# Designing a minibinder for an outer-membrane lipoprotein carrier protein

The target is an outer-membrane lipoprotein carrier protein from Acetobacteraceae, possibly a single domain of it. The site consists mostly of strands and loops, mixing hydrophobic side chains with polar and charged ones.

Target sequence: MKRALLALLLLSGCATGGYGHLPAAEQDDVHRIEAYLNGVQGLQAAFLQHGPDAGESAGRFSYIPGHLRLDYVAPHPMELVAGDGHLVLDDRATGAVTHLSLRHNPLGLLLKYPIRFDGDVQVTDVRHGDGSLQISVAQADNPSQGLLTIQFSDVNGQLGLIGLQGVDARQHHFGVELSAVQQGVAIAPSVFTPSAG

Starting binder, 81 residues: SLEEKYQEFIKKKEPDIVQMLENLDDDDTFKLKVNGKTLTITAKNLKKLFAKFIKKGGGGLSSDELEIIVQIPKLYILFFF

At the start, the binder's first helix lies against target R170 and H172, and the following loop meets target L100, S101, R103 and H104. Its first strand pairs with target V97 and H99, while its C-terminal end rests on hydrophobic residues.

All structures and outcomes here are computed predictions, untested by experiment. Each trial is compared with the working design, the best so far.

## Trial 1

What does D25T do in the loop after the binder's first helix?

Prediction: The effect is negative. D25 hydrogen-bonds to target S101 and H104 and forms a salt bridge with target R103. With threonine, the binder cannot be placed reliably, plausibly because this polar patch needs the carboxylate. D25 stays.

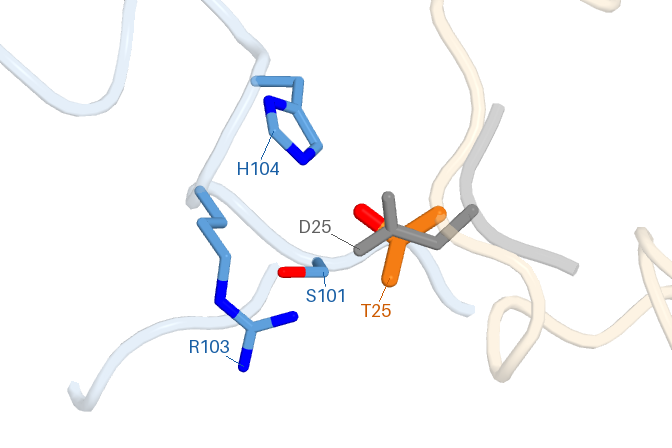
D25T, with the old side chain gray, the new one orange, and target S101, R103 and H104 blue. Only one of the repeated predictions is pictured each time, with dashes for its possible hydrogen bonds; the text follows the consensus of the predictions, so the two can differ.

## Trial 2

How does I77Y, in the third helix, fare?

Prediction: It has a positive effect and joins the working design. Isoleucine only grazes target P52, whereas the larger tyrosine packs against target M78. Binder F81 trades target L70 and L107 for P106, G146 and L147, and binder F80 leaves target F174. The gain may reflect both the ring's reach and this rearrangement.

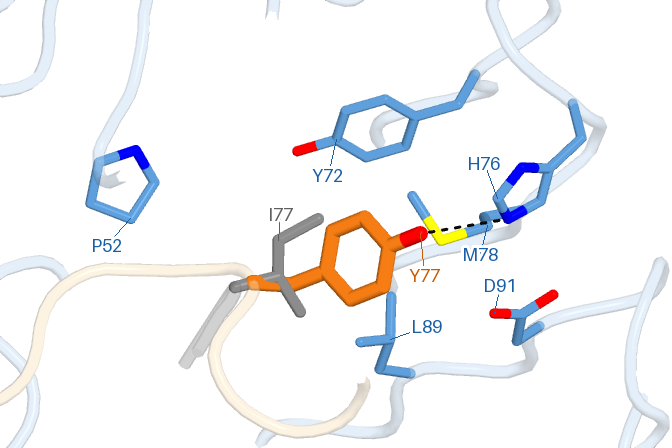
I77Y with target P52, Y72 and M78.

## Trial 3

What follows from K47R/L78P, in the second and third helices?

Prediction: The effect is neutral, and neither change is kept. Position 47 makes no lasting target contact either way. L78 rests on target L80, while proline meets target P52 and F174. Binder Y77 gains a hydrogen bond to target D91, but binder F30 loses target L100, so gains and losses may cancel.

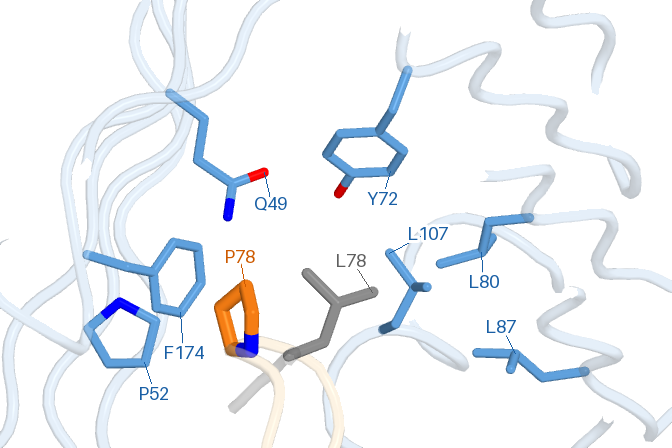
L78P with target P52, L80 and F174.

## Trial 4

What happens when F79Y adds a hydroxyl in the third helix?

Prediction: A negative effect results, so F79 stays. Phenylalanine packs against target P106, L107 and F174, with a backbone hydrogen bond to target N105. Tyrosine merely brushes target H104 and N105, suggesting that its polar tip suits the hydrophobic patch poorly.

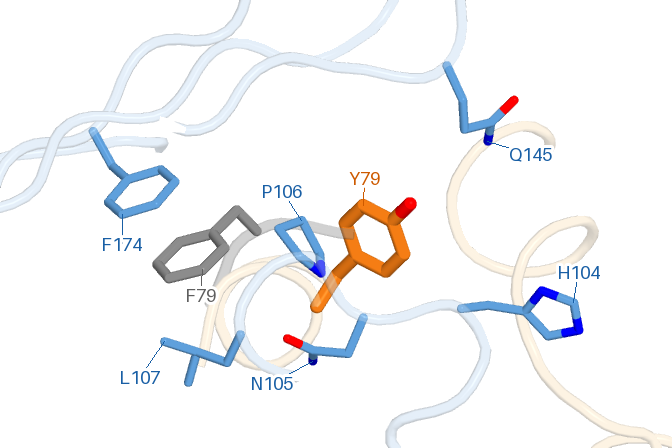
F79Y with target N105, P106, L107 and F174.

## Trial 5

How does T29E/F81L, in the first strand and at the C-terminus, compare?

Prediction: The effect is strongly negative, and the pair is dropped. T29 pairs with the backbone of target H99. F81 pairs with that of target H104 and packs against target P106, Q139, G146 and L147. The variant has no dependable placement, and neither change can be blamed alone.

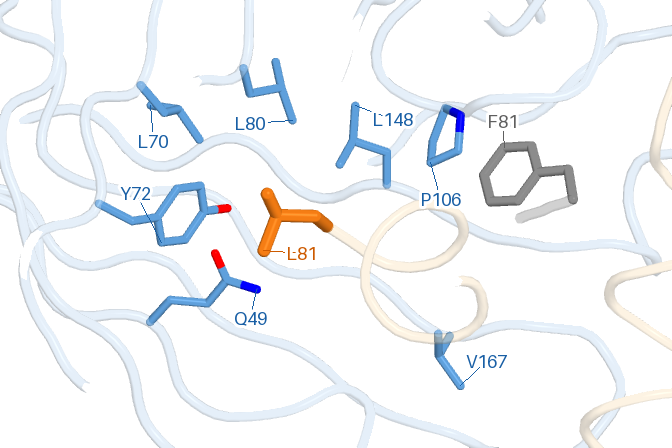
F81L, laid onto the earlier pose, with target L70, L80 and P106.

## Trial 6

What is the effect of K31M in the first strand?

Prediction: It is strongly negative, so K31 remains. Both residues pack against target V97 and hydrogen-bond with its backbone. Methionine removes a positive charge, but the contacts do not explain the result.

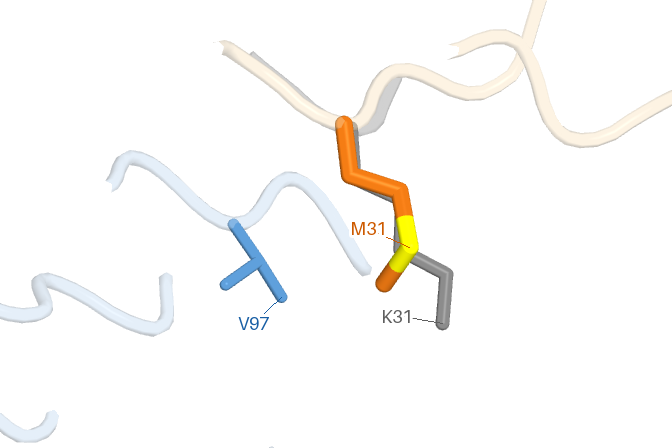
K31M with target V97.

## Trial 7

What comes of L24M/K74Q, in the loop and third helix?

Prediction: The pair has a negative effect and is set aside. Methionine packs against target L100, which leucine only skims, and position 74 holds no steady contact in either form. Binder K13 gains a salt bridge to target D53, while binder Y77 loses target M78. New contacts need not mean a better design.

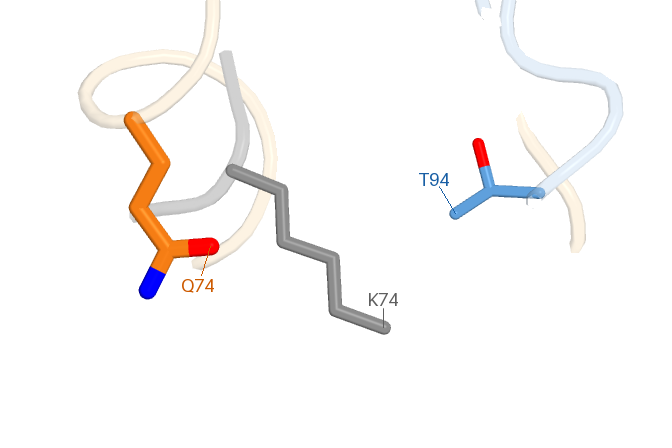
K74Q with target T94.

## Trial 8

How does L78S, a small polar replacement in the third helix, fare?

Prediction: The effect is strongly positive, and S78 is carried forward. Leucine's packing against target L80 gives way to a hydrogen bond with target D53, and the binder shifts. Its Y76, Y77 and F79 now meet target L100, H172 and M78 respectively, while its Y77 leaves target M78. A small hydrogen-bond donor may favor this new seating.

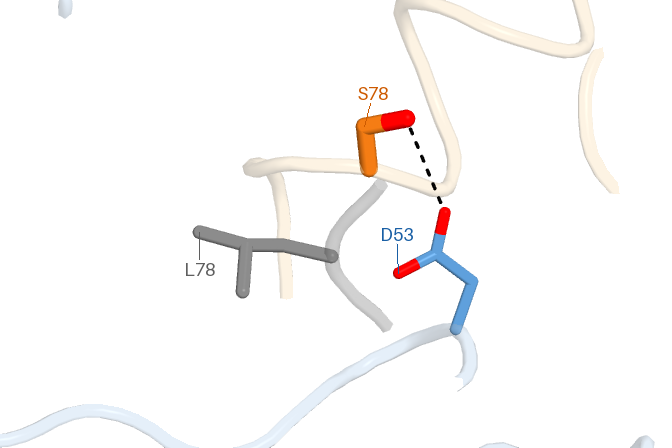
L78S with target D53, the old binder laid onto the new pose.

## Trial 9

Does F80I, in the binder's tail, make a difference?

Prediction: Its effect is neutral, and F80 stays. Isoleucine preserves packing against target L87, L89 and L100, losing target T98, while binder N23 gains a hydrogen bond to target Q145. Hydrophobic character seems to matter more here than a ring.

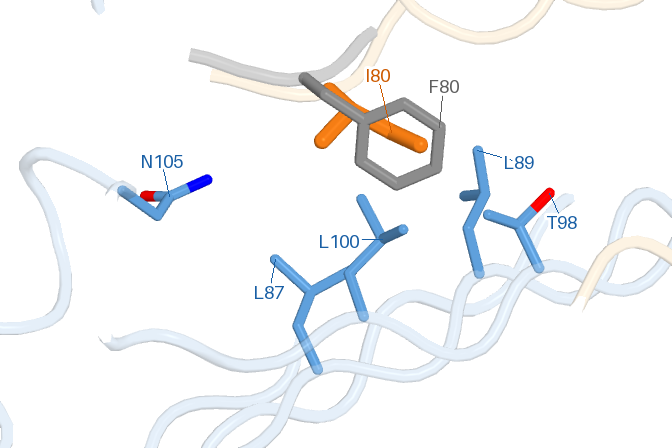
F80I with target L87, L89, T98 and L100.

## Trial 10

What does D28M do just before the first strand?

Prediction: It has a strongly negative effect and is discarded. D28 packs against target L100 and hydrogen-bonds to the backbone of target S101. Methionine leaves the binder's position uncertain, perhaps because it is a poor substitute as a hydrogen-bond acceptor.

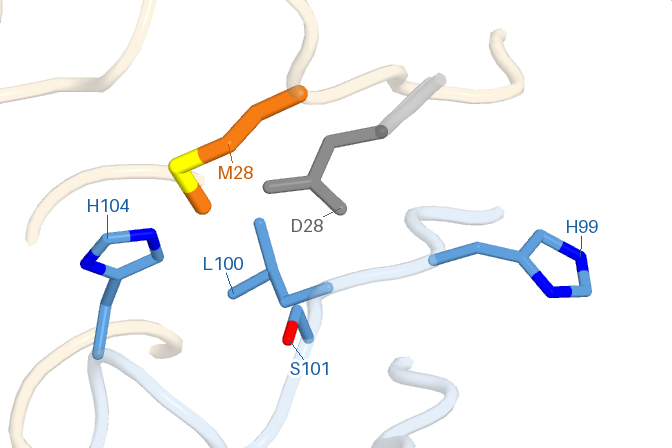
D28M with target L100 and S101.

## Trial 11

What happens with L24F in the same loop?

Prediction: The effect is strongly negative, so L24 is retained. Leucine makes only glancing contact with target L100, yet phenylalanine yields no reliable complex. The ring may disturb the loop that positions binder D25 and D28.

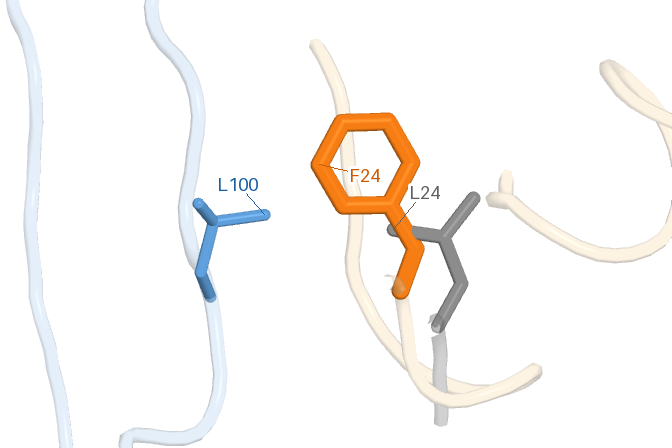
L24F with target L100.

## Trial 12

How does the third helix respond to P73Y/L75I?

Prediction: The effect is positive, and both changes enter the working design. Y73 grazes target D53, where proline had no steady contact. I75 brushes target L89, A96 and T98, where leucine brushed only the last. These light contacts explain little. Replacing proline may steady the helix, but neither change is tested alone.

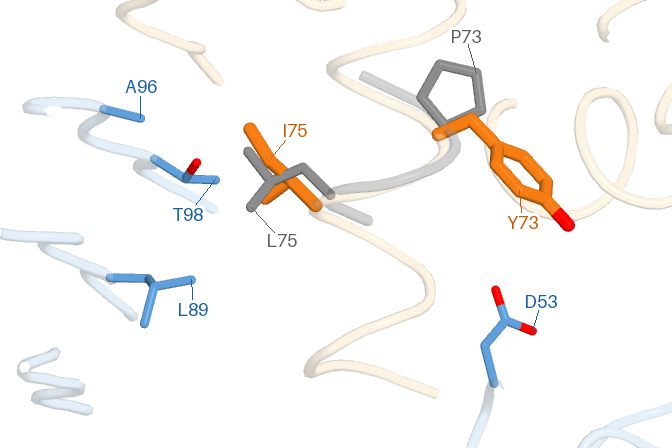
P73Y/L75I with target D53, L89, A96 and T98.

## Trial 13

What does D28H do in the loop?

Prediction: A strongly negative effect follows, and D28 stays. Aspartate holds target L100 and the backbone of target S101, whereas the histidine variant cannot be positioned with confidence. The bulkier ring probably cannot reproduce that hydrogen bond's geometry.

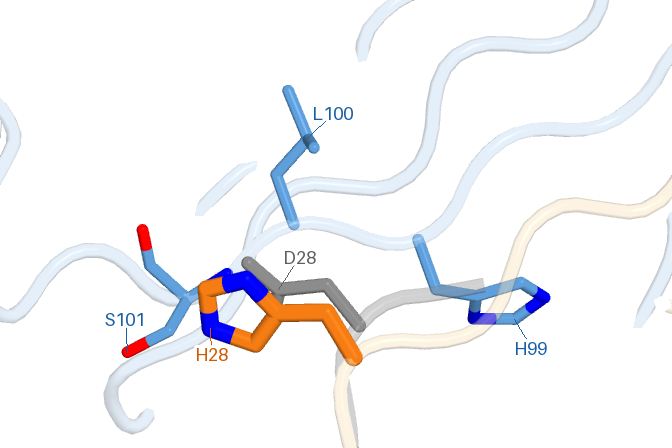
D28H with target H99, L100 and S101.

## Trial 14

How does D28P/F81V, in the loop and tail, compare?

Prediction: The effect is strongly negative, and both are dropped. Proline still packs against target L100 but lacks the hydrogen bond to target S101. Valine hardly reaches target N105, whereas F81 packs against target P106 and F174. Either loss could contribute.

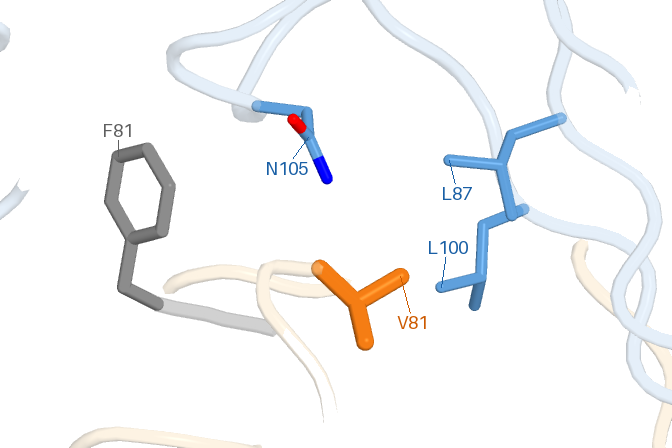
F81V with target L87, L100 and N105, the old binder laid onto the new pose.

## Trial 15

What results from Y77F/F80I, in the third helix and tail?

Prediction: The pair is neutral in effect and is not kept. F77 retains the backbone bond to target D53 and packing against target H172, suggesting that the hydroxyl is dispensable. I80 keeps target L100 but loses target L87 and L89. New contacts from binder F79 and F81 may compensate.

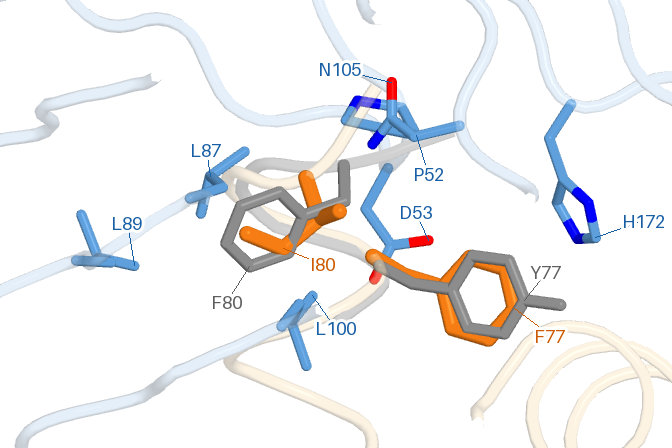
Y77F/F80I with target D53, L87, L89, L100 and H172.

## Trial 16

What is the effect of T29H in the first strand?

Prediction: It is neutral, so T29 stays. Histidine adds packing against target H99 and keeps the backbone hydrogen bond to it. That bond, available to either residue, seems to be what counts.

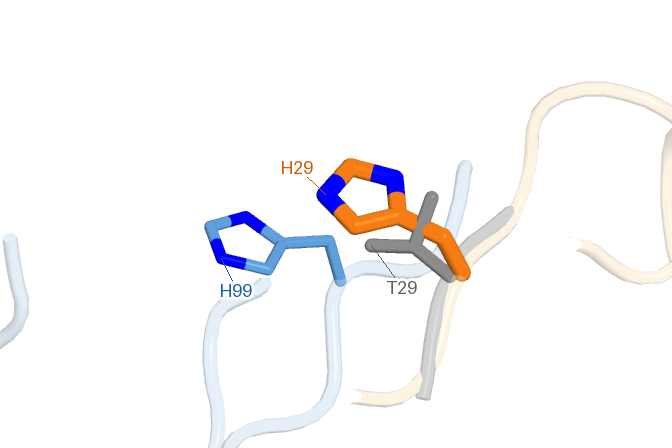
T29H with target H99.

## Trial 17

How does N23Q, in the first helix, fare?

Prediction: The effect is neutral, and N23 remains. Asparagine lightly touches target H104 and Q145. The longer glutamine packs against target H104, with no evident benefit.

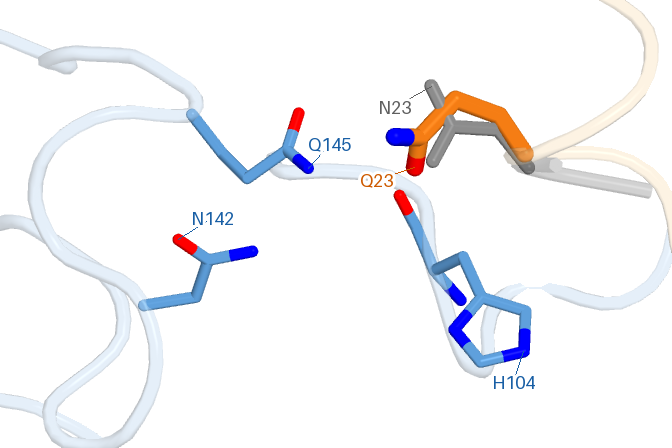
N23Q with target H104, N142 and Q145.

## Trial 18

What happens when D25R reverses a charge in the loop?

Prediction: The effect is strongly negative, and D25 stays. Arginine still rests on target S101 but loses the hydrogen bonds to it and to target H104. A positive charge now sits near target R103, probably replacing the salt bridge with repulsion.

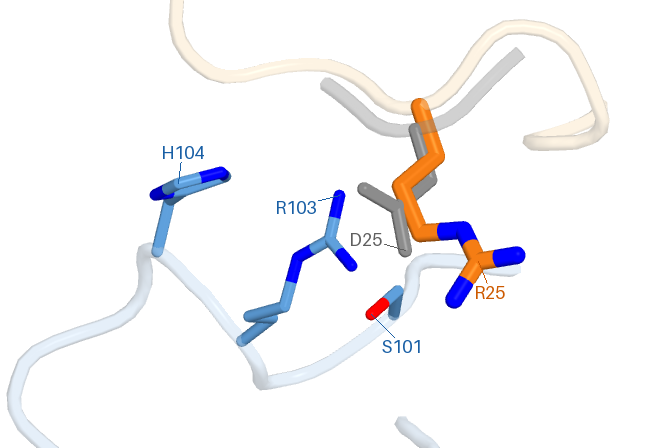
D25R with target S101, R103 and H104.

## What the target wants from a binder

The best design carries P73Y/L75I/I77Y/L78S. It is predicted to be far better than the start, with a confidently modelled interface.

Final sequence: SLEEKYQEFIKKKEPDIVQMLENLDDDDTFKLKVNGKTLTITAKNLKKLFAKFIKKGGGGLSSDELEIIVQIYKIYYSFFF

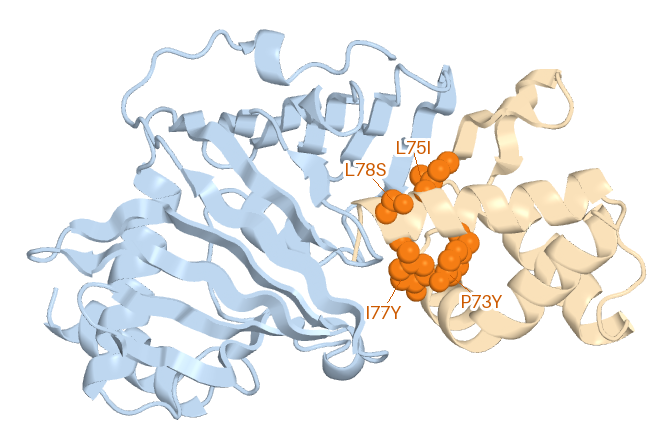
The final complex, with the target pale blue, the binder pale orange and side chains that differ from the start as orange spheres.

The predictions favor aspartate at binder positions 25 and 28, the first facing target S101, R103 and H104 and the second the backbone of target S101. Binder T29 and K31 pair with the target strand, and binder F30 covers target T98 and L100. Binder P15, D16 and Q19, never varied, engage the patch of target D168, R170 and H172.

Near the C-terminus, they favor an aromatic residue at 77, serine at 78, and Y73 with I75. Hydrophobic side chains complete the interface: binder F79 on target Y72, M78 and L89, phenylalanine or isoleucine at 80 on the target's leucines, and binder F81 on target P106 and F174.

They disfavor replacing either loop aspartate, phenylalanine at 24, methionine at 31 and, at least in the earlier pose, tyrosine at 79. Shrinking F81 also looks risky, though it is only tried alongside other changes.